# Reading substitutions in a nanobody interface

The target is a regulatory protein from Pseudonocardiaceae, or possibly one domain of it.

Target sequence: MRLLIDTSRVQFQVSKVGPKTDQNGVQRMERNTNVPMWSVQLVAMDDSGAEVINVTVTAPQPPKVDVGTSVNAVELQAIPWAQNGKNGVAYRASEIKQVTASKSSSSAASS

Starting nanobody, numbered sequentially: EVQLVESGGGLVQPGGSLRLSCAASGRTFSSLTMAWYRQAPGKGRELVAGITPRGIPIYADSVKGRFTISRDNAKNTLYLQMNSLRPEDTAVYYCAALLSSSLFVDAWLEESYKYWGQGTLVTVSS

Computed backbone of the complex, before any changes:
């Protein structure tokens, strides 16, 4: 089951980025497409505080983001799991994109 | 404790809209993770949408873009706006709650929810 998260009111910063690896340190690949998997650690922030989540992205190249930068998590999903009396949540996104400042066309004043 | 009472169910034609409400009483509403579950005839209960105490919505893939969950902490009320309804949305809809302080790291599994309403029936039929 995949749960789609509405992130429109959440700010994210990257705190770590790297390949998603198995127990032997080998990068995991998407089973059906054989595309590399990456792990991006995000600090999710709102007016009330911050929380750290690890987000898996499947892409041919590492996400082009720098640690400490603000980003958007495109199509962020929560995937709850339960196994052997344990449970947790895995997070996936289709893409992690660096935030570009909006350009205002109406506020350019001369002098 | 917490008591939950759903309302707003009914019969509606395909493509129509309904708004479900869940009135909560008892302990602090603003500390609850709230969810809507539904149970179709002959099926298990499934998560439709959830919302954290800080207002972050989460949706099942089957309802994304059609349903909107929201909460009004001043009125201790949870809402589900259901648009573009389909016959497969026919179910009893339940309001559920658990105490949570997390932004994202919440339990979205059915067995984690302590408080449940009685359910409200939504029938989508021509």
């Amino acid at each position: 089951m995949r749960l789609l998260i509405d992130t429109s009111r959440v700010q994210f910063q990257v705190s770590k980025v790297g390949p998603k690896t198995d127990q032997n340190g080998v990068q995991r690949m998407e089973r059906n497409t054989n595309v590399p998997m990456w792990s991006v650690q995000l600090v999710a922030m709102d007016d009330s505080g911050a929380e750290v989540i690890n987000v898996t992205v499947t892409a041919p190249q590492p996400p082009k983001v720098d640690v400490g930068t603000s980003v958007n998590a495109v199509e962020l999903q929560a995937i709850p799991w339960a196994q052997n009396g344990k449970n947790g949540v895995a997070y996936r996104a289709s893409e992690i994109k660096q935030v570009t400042a909006s350009k205002s066309s109406s506020s350019a004043a001369s002098s | 404790e917490v008591q939950l009472v759903e309302s707003g169910g009914g019969l509606v034609q395909p493509g129509g809209s309904l708004r479900l409400s869940c009135a909560a009483s008892g302990r602090t509403f603003s500390s609850l993770t709230m969810a809507w579950y539904r149970q179709a005839p002959g099926k298990g209960r499934e998560l439709v949408a959830g919302i954290t105490p800080r207002g972050i919505p989460i949706y099942a893939d089957s309802v994304k873009g059609r349903f909107t969950i929201s909460r009004d902490n001043a009125k201790n009320t949870l809402y589900l706006q259901m648009n573009s309804l389909r016959p497969e949305d026919t179910a009893v809809y339940y309001c559920a709650a658990l105490l949570s302080s997390s932004l994202f790291v919440d339990a979205w599994l059915e067995e984690s929810y302590k408080y449940w309403g009685q359910g409200t029936l939504v029938t989508v039929s021509s």

All structures and binding effects described here come from computation rather than measurement.

## 1. G55L/S102I

Binder G55 grazes target R9, and binder S102 hydrogen-bonds to target E51. What does G55L/S102I do?

Prediction: Computed binding goes down, so the starting design remains the reference. The variant has no reliably modelled pose. Isoleucine cannot make serine's side-chain hydrogen bond, but either substitution could be responsible.

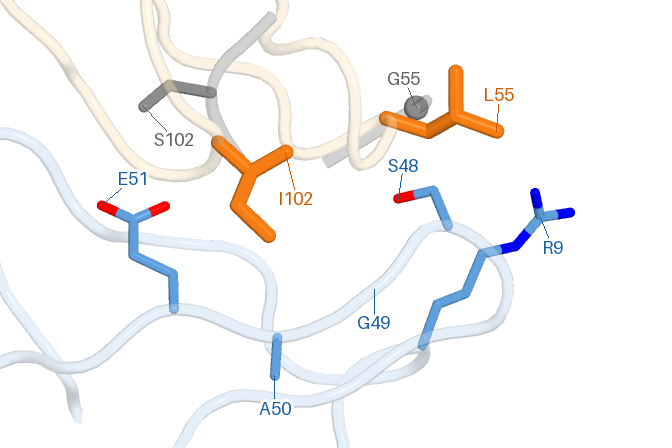
G55L/S102I near target R9 and E51, with old side chains gray, new ones orange and target residues blue. Dashes in these pictures mark polar contacts in a single prediction; the discussion ignores those that don't recur across predictions.

## 2. I58L/Y59P

In CDR2, I58 rests on target L3 and I5, while Y59 pairs its backbone with target L4. How does I58L/Y59P fare?

Prediction: It ranks lower than the reference, and its placement is uncertain. Proline lacks an amide hydrogen and fits poorly in strands, so it may disrupt the backbone pairing.

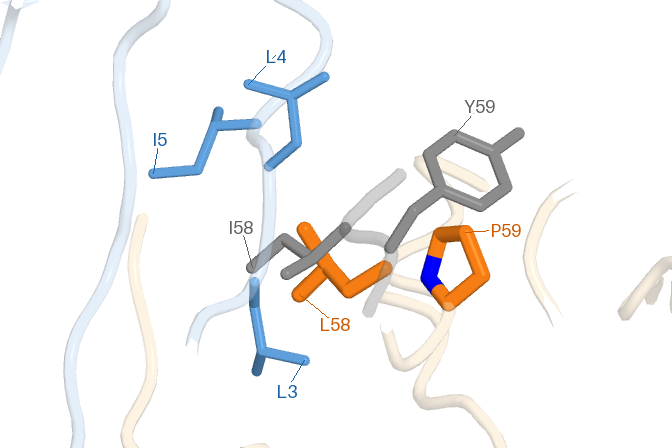
I58L/Y59P beside target L3, L4 and I5.

## 3. I58A

What happens when I58A alone shortens the binder side chain lying against target L3 and I5?

Prediction: Predicted affinity rises, and this variant becomes the reference. A58 still contacts target I5, though not L3 in this model. A methyl group may let the neighboring backbones fit together more easily.

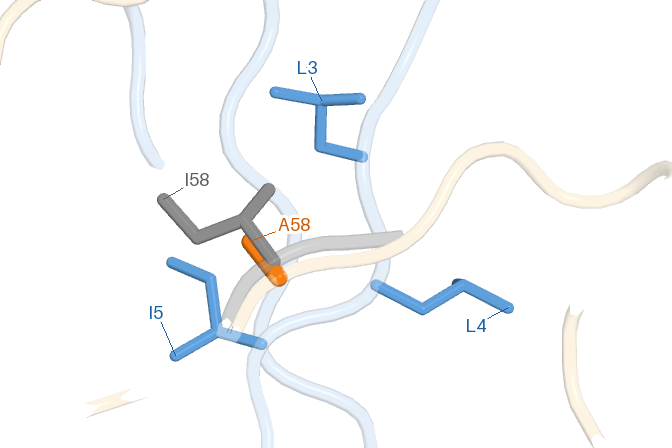
I58A beside target L3, L4 and I5.

## 4. G55D

Binder G55 makes only glancing contact with target R9. Does the negative charge of G55D matter?

Prediction: Computed binding is essentially unchanged, and the reference stands. D55 forms no salt bridge with target R9, which may explain why, although binder V105 gains a backbone hydrogen bond to target E51.

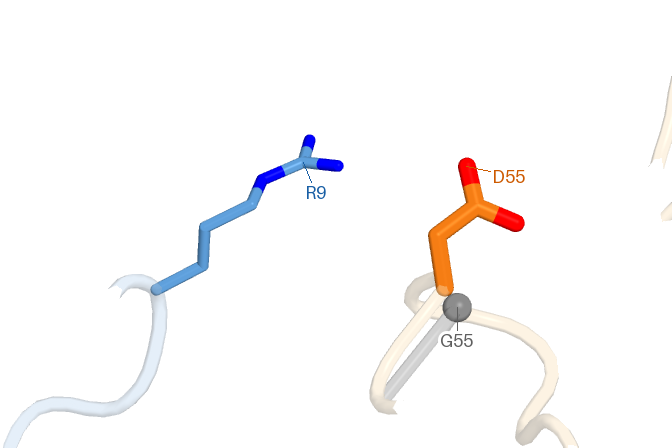
G55D next to target R9.

## 5. P57L

Binder P57 leans on target D6 and shares a backbone hydrogen bond with it. What follows from P57L?

Prediction: The variant ranks about level and is not kept. The hydrogen bond survives, suggesting that the backbone matters more here than the ring. Elsewhere, binder W108 gains contacts while A58 and L109 lose some.

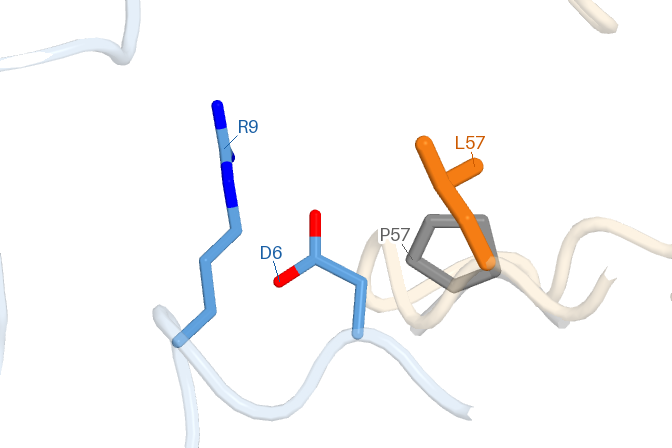
P57L with target D6 and R9.

## 6. V105M/W108Y

In CDR3, V105 contacts target Y91 and W108 contacts target L3. How does V105M/W108Y compare?

Prediction: It is predicted to bind better and becomes the reference. Y108 lies against target L3, A78, P80 and V89, while M105 only brushes target L3, V89 and Y91. The smaller ring may suit this nonpolar patch, though neither substitution is tested alone.

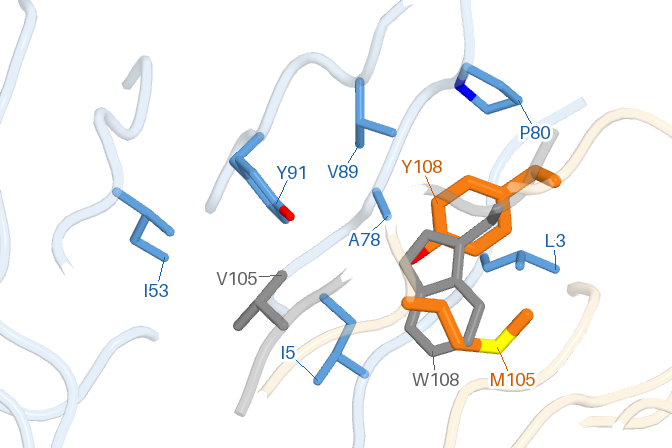
V105M/W108Y among target L3, A78, P80, V89 and Y91.

## 7. A58V/S102G

Binder A58 now sits on target L3 and I5, and binder S102 just reaches target E51. What is expected of A58V/S102G?

Prediction: Predicted affinity falls. Both positions keep similar contacts, but binder F104 loses target Y91. Valine may crowd the paired strands, or glycine may loosen CDR3.

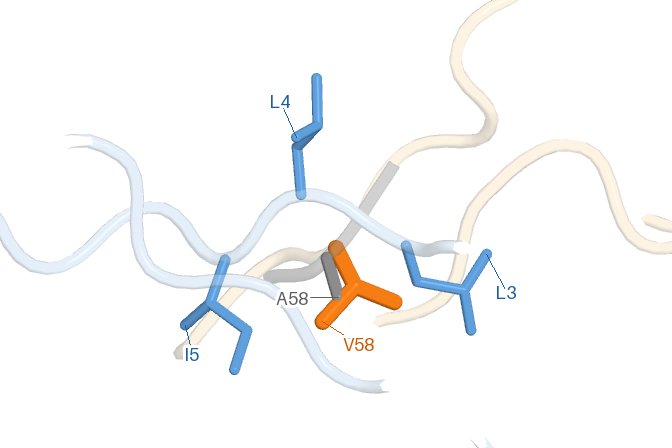
A58V beside target L3, L4 and I5.

## 8. L103K

Binder L103 lies against target A44, D46 and E51, with a backbone hydrogen bond to the last. What does L103K do beside these acidic residues?

Prediction: Computed binding drops sharply, and no dependable pose emerges. Despite the nearby negative charges, the site seems to need leucine's nonpolar shape, and partly burying a lysine could be costly.

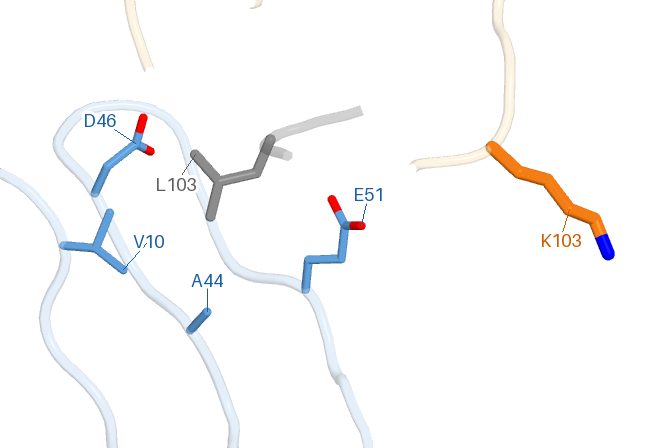
L103K overlaid on the reference pose, with target V10, A44, D46 and E51.

## 9. P57T/Y108W

Binder P57 pairs with target D6, and binder Y108 covers target L3, A78, P80 and V89. Where does P57T/Y108W rank?

Prediction: It ranks far lower. T57 keeps the backbone bond but not the packing, and W108 exchanges target P80 for Y91. Binder A58 and L103 also lose contacts. Tryptophan's bulk may disturb the fit, though threonine could contribute.

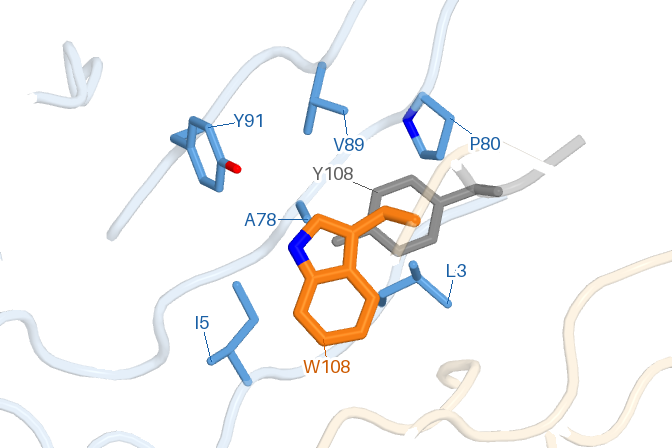
Y108W among target L3, A78, P80, V89 and Y91.

## 10. Y108I/E111S

Binder Y108 occupies that same nonpolar patch, while E111 has no lasting contact with the target. What does Y108I/E111S bring?

Prediction: Predicted affinity rises greatly, making this the reference. I108 keeps tyrosine's partners and adds target I79. S111 skims target N87, to which binder S112 now hydrogen-bonds, and binder F104 reaches target L76. A compact aliphatic residue may seat the loop more closely, but removing the glutamate may also help.

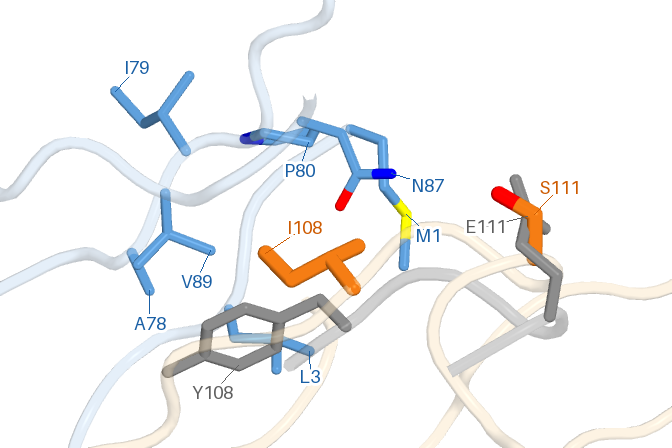
Y108I/E111S with target L3, A78, I79, P80, N87 and V89.

## 11. A58V/M105V

Binder A58 touches target L3 and I5. Binder M105 now rests on target L3 and makes a backbone hydrogen bond to target Y91. How does A58V/M105V fare?

Prediction: It is predicted to bind much worse. V58 retains alanine's partners, but V105 has no stable contact, and the recent gains at target L76, I79 and N87 disappear. Methionine's reach may support the loop, and crowding at binder position 58 is again possible.

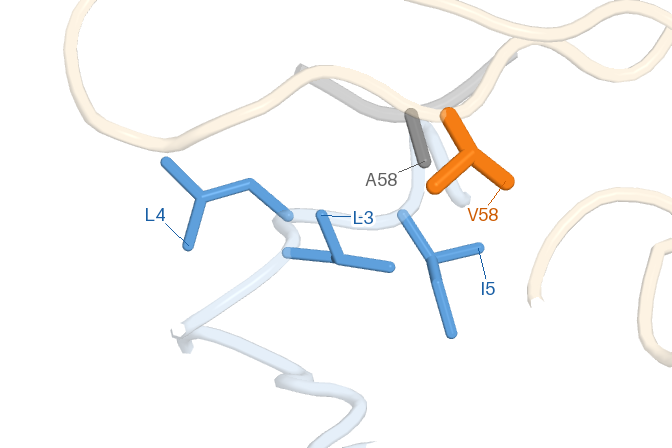
A58V with target L3, L4 and I5.

## 12. D106I/L109I

Binder D106 lightly touches target G88, V89 and Y91, while binder L109 lies on target P80 and N87. What follows from D106I/L109I?

Prediction: Computed binding goes down steeply. I106 meets target L3, while binder M105 loses both that contact and its bond to target Y91. I109 keeps target N87 but loses P80. A new hydrophobic residue may rearrange CDR3, and isoleucine's branching may fit position 109 poorly.

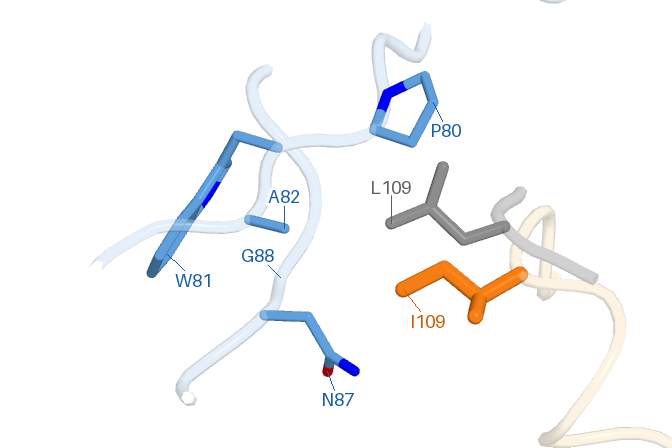
L109I near target P80, W81, A82 and N87.

## 13. S102G/A107V

Binder S102 and A107 make only marginal contact with target E51 and V89, respectively. What is the effect of S102G/A107V?

Prediction: The variant ranks much lower. G102 stays near target E51 and V107 meets target L3, but binder L103 loses its packing on target A44 and D46 and its backbone bond to E51. Added bulk or flexibility probably shifts the loop.

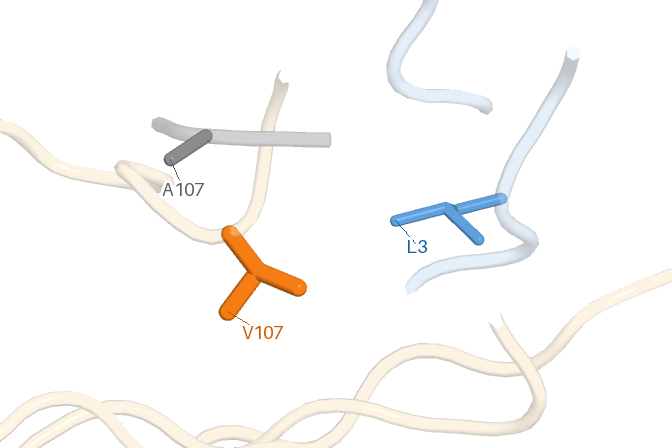
A107V near target L3, with the reference binder overlaid on the variant's pose.

## 14. R54E/I56V

Binder R54 forms a salt bridge with target D46, touches target S48 and makes a backbone hydrogen bond to target R9. Binder I56 rests on target R9 and V10. How does R54E/I56V compare?

Prediction: Predicted affinity falls a long way, with no trustworthy pose. Glutamate probably turns attraction to target D46 into repulsion, and the shorter valine may weaken packing.

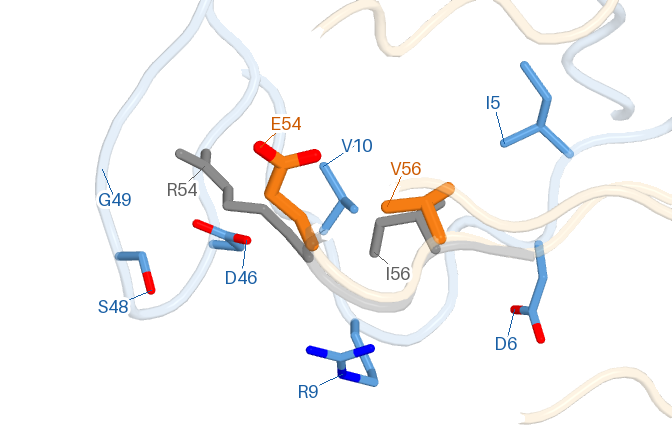
R54E/I56V overlaid on the reference pose, with target R9, V10, D46 and S48.

## 15. F104L/I108W

Binder F104 nestles among target I5, V10, F12, A44, I53, L76 and Y91. Binder I108 covers target L3, A78, I79, P80 and V89. What does F104L/I108W do?

Prediction: It is expected to bind far worse. L104 gains a backbone bond to target E51 but packs only against target A44 and I53, and W108 loses target A78 and I79. Leucine may underfill one site while tryptophan overfills the other.

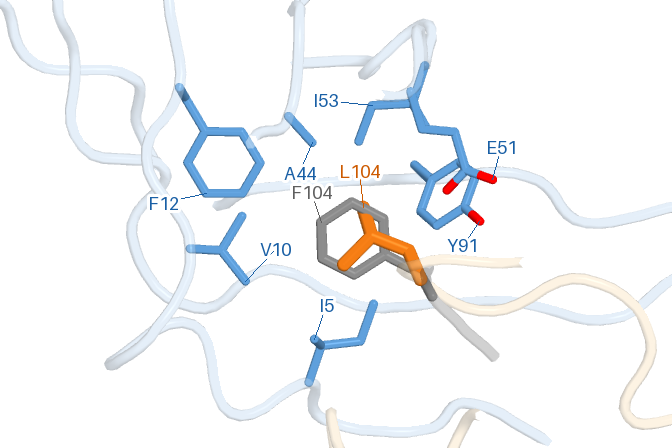
F104L among target I5, V10, F12, A44, E51, I53 and Y91.

## 16. F104E

Binder F104 sits in that same largely hydrophobic pocket. What happens with F104E alone?

Prediction: Computed binding goes down drastically, and the binder cannot be placed reliably. The likely cause is lost aromatic packing, together with the cost of burying a charge.

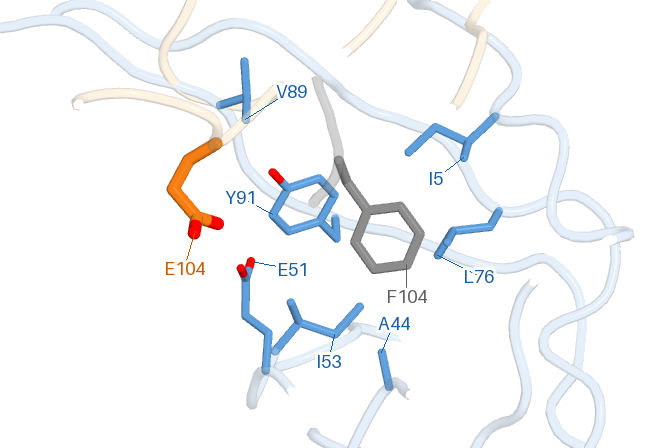
F104E overlaid on the reference pose, with target I5, A44, I53, L76 and Y91.

## What the predictions favor

Variant 10 is the best overall and ranks far higher than the start, from which it differs by I58A/V105M/W108I/E111S.

Final sequence: EVQLVESGGGLVQPGGSLRLSCAASGRTFSSLTMAWYRQAPGKGRELVAGITPRGIPAYADSVKGRFTISRDNAKNTLYLQMNSLRPEDTAVYYCAALLSSSLFMDAILESSYKYWGQGTLVTVSS

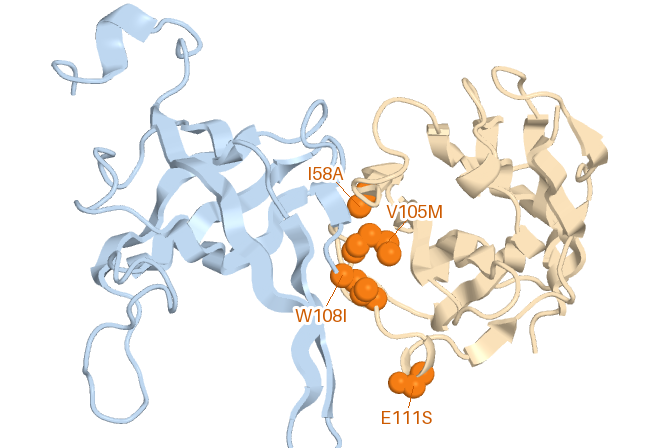
The final complex, with the target pale blue, the binder pale orange and the substituted side chains as orange spheres.

In CDR3, the predictions favor nonpolar side chains sized to their sites. Binder F104 fills the pocket around target F12 and I53, L103 covers target A44, and M105 reaches target L3. A compact I108 fits between target L3, P80 and V89, while L109 and a hydrogen-bonding S112 engage target N87. Support for M105, I108 and S111 comes only from paired substitutions.

In CDR2, they favor backbone pairing of P57 and Y59 with target D6 and L4, with a small alanine between them at 58. Nonpolar I56 against target V10 and positive R54 facing target D46 complete this edge.

They weigh against lysine at binder position 103 and glutamate at 104. With less certainty, because other substitutions accompany them, they also disfavor glutamate at 54, valine at 58, proline at 59, glycine at 102, larger hydrophobic residues at 106 and 107, and tryptophan at 108.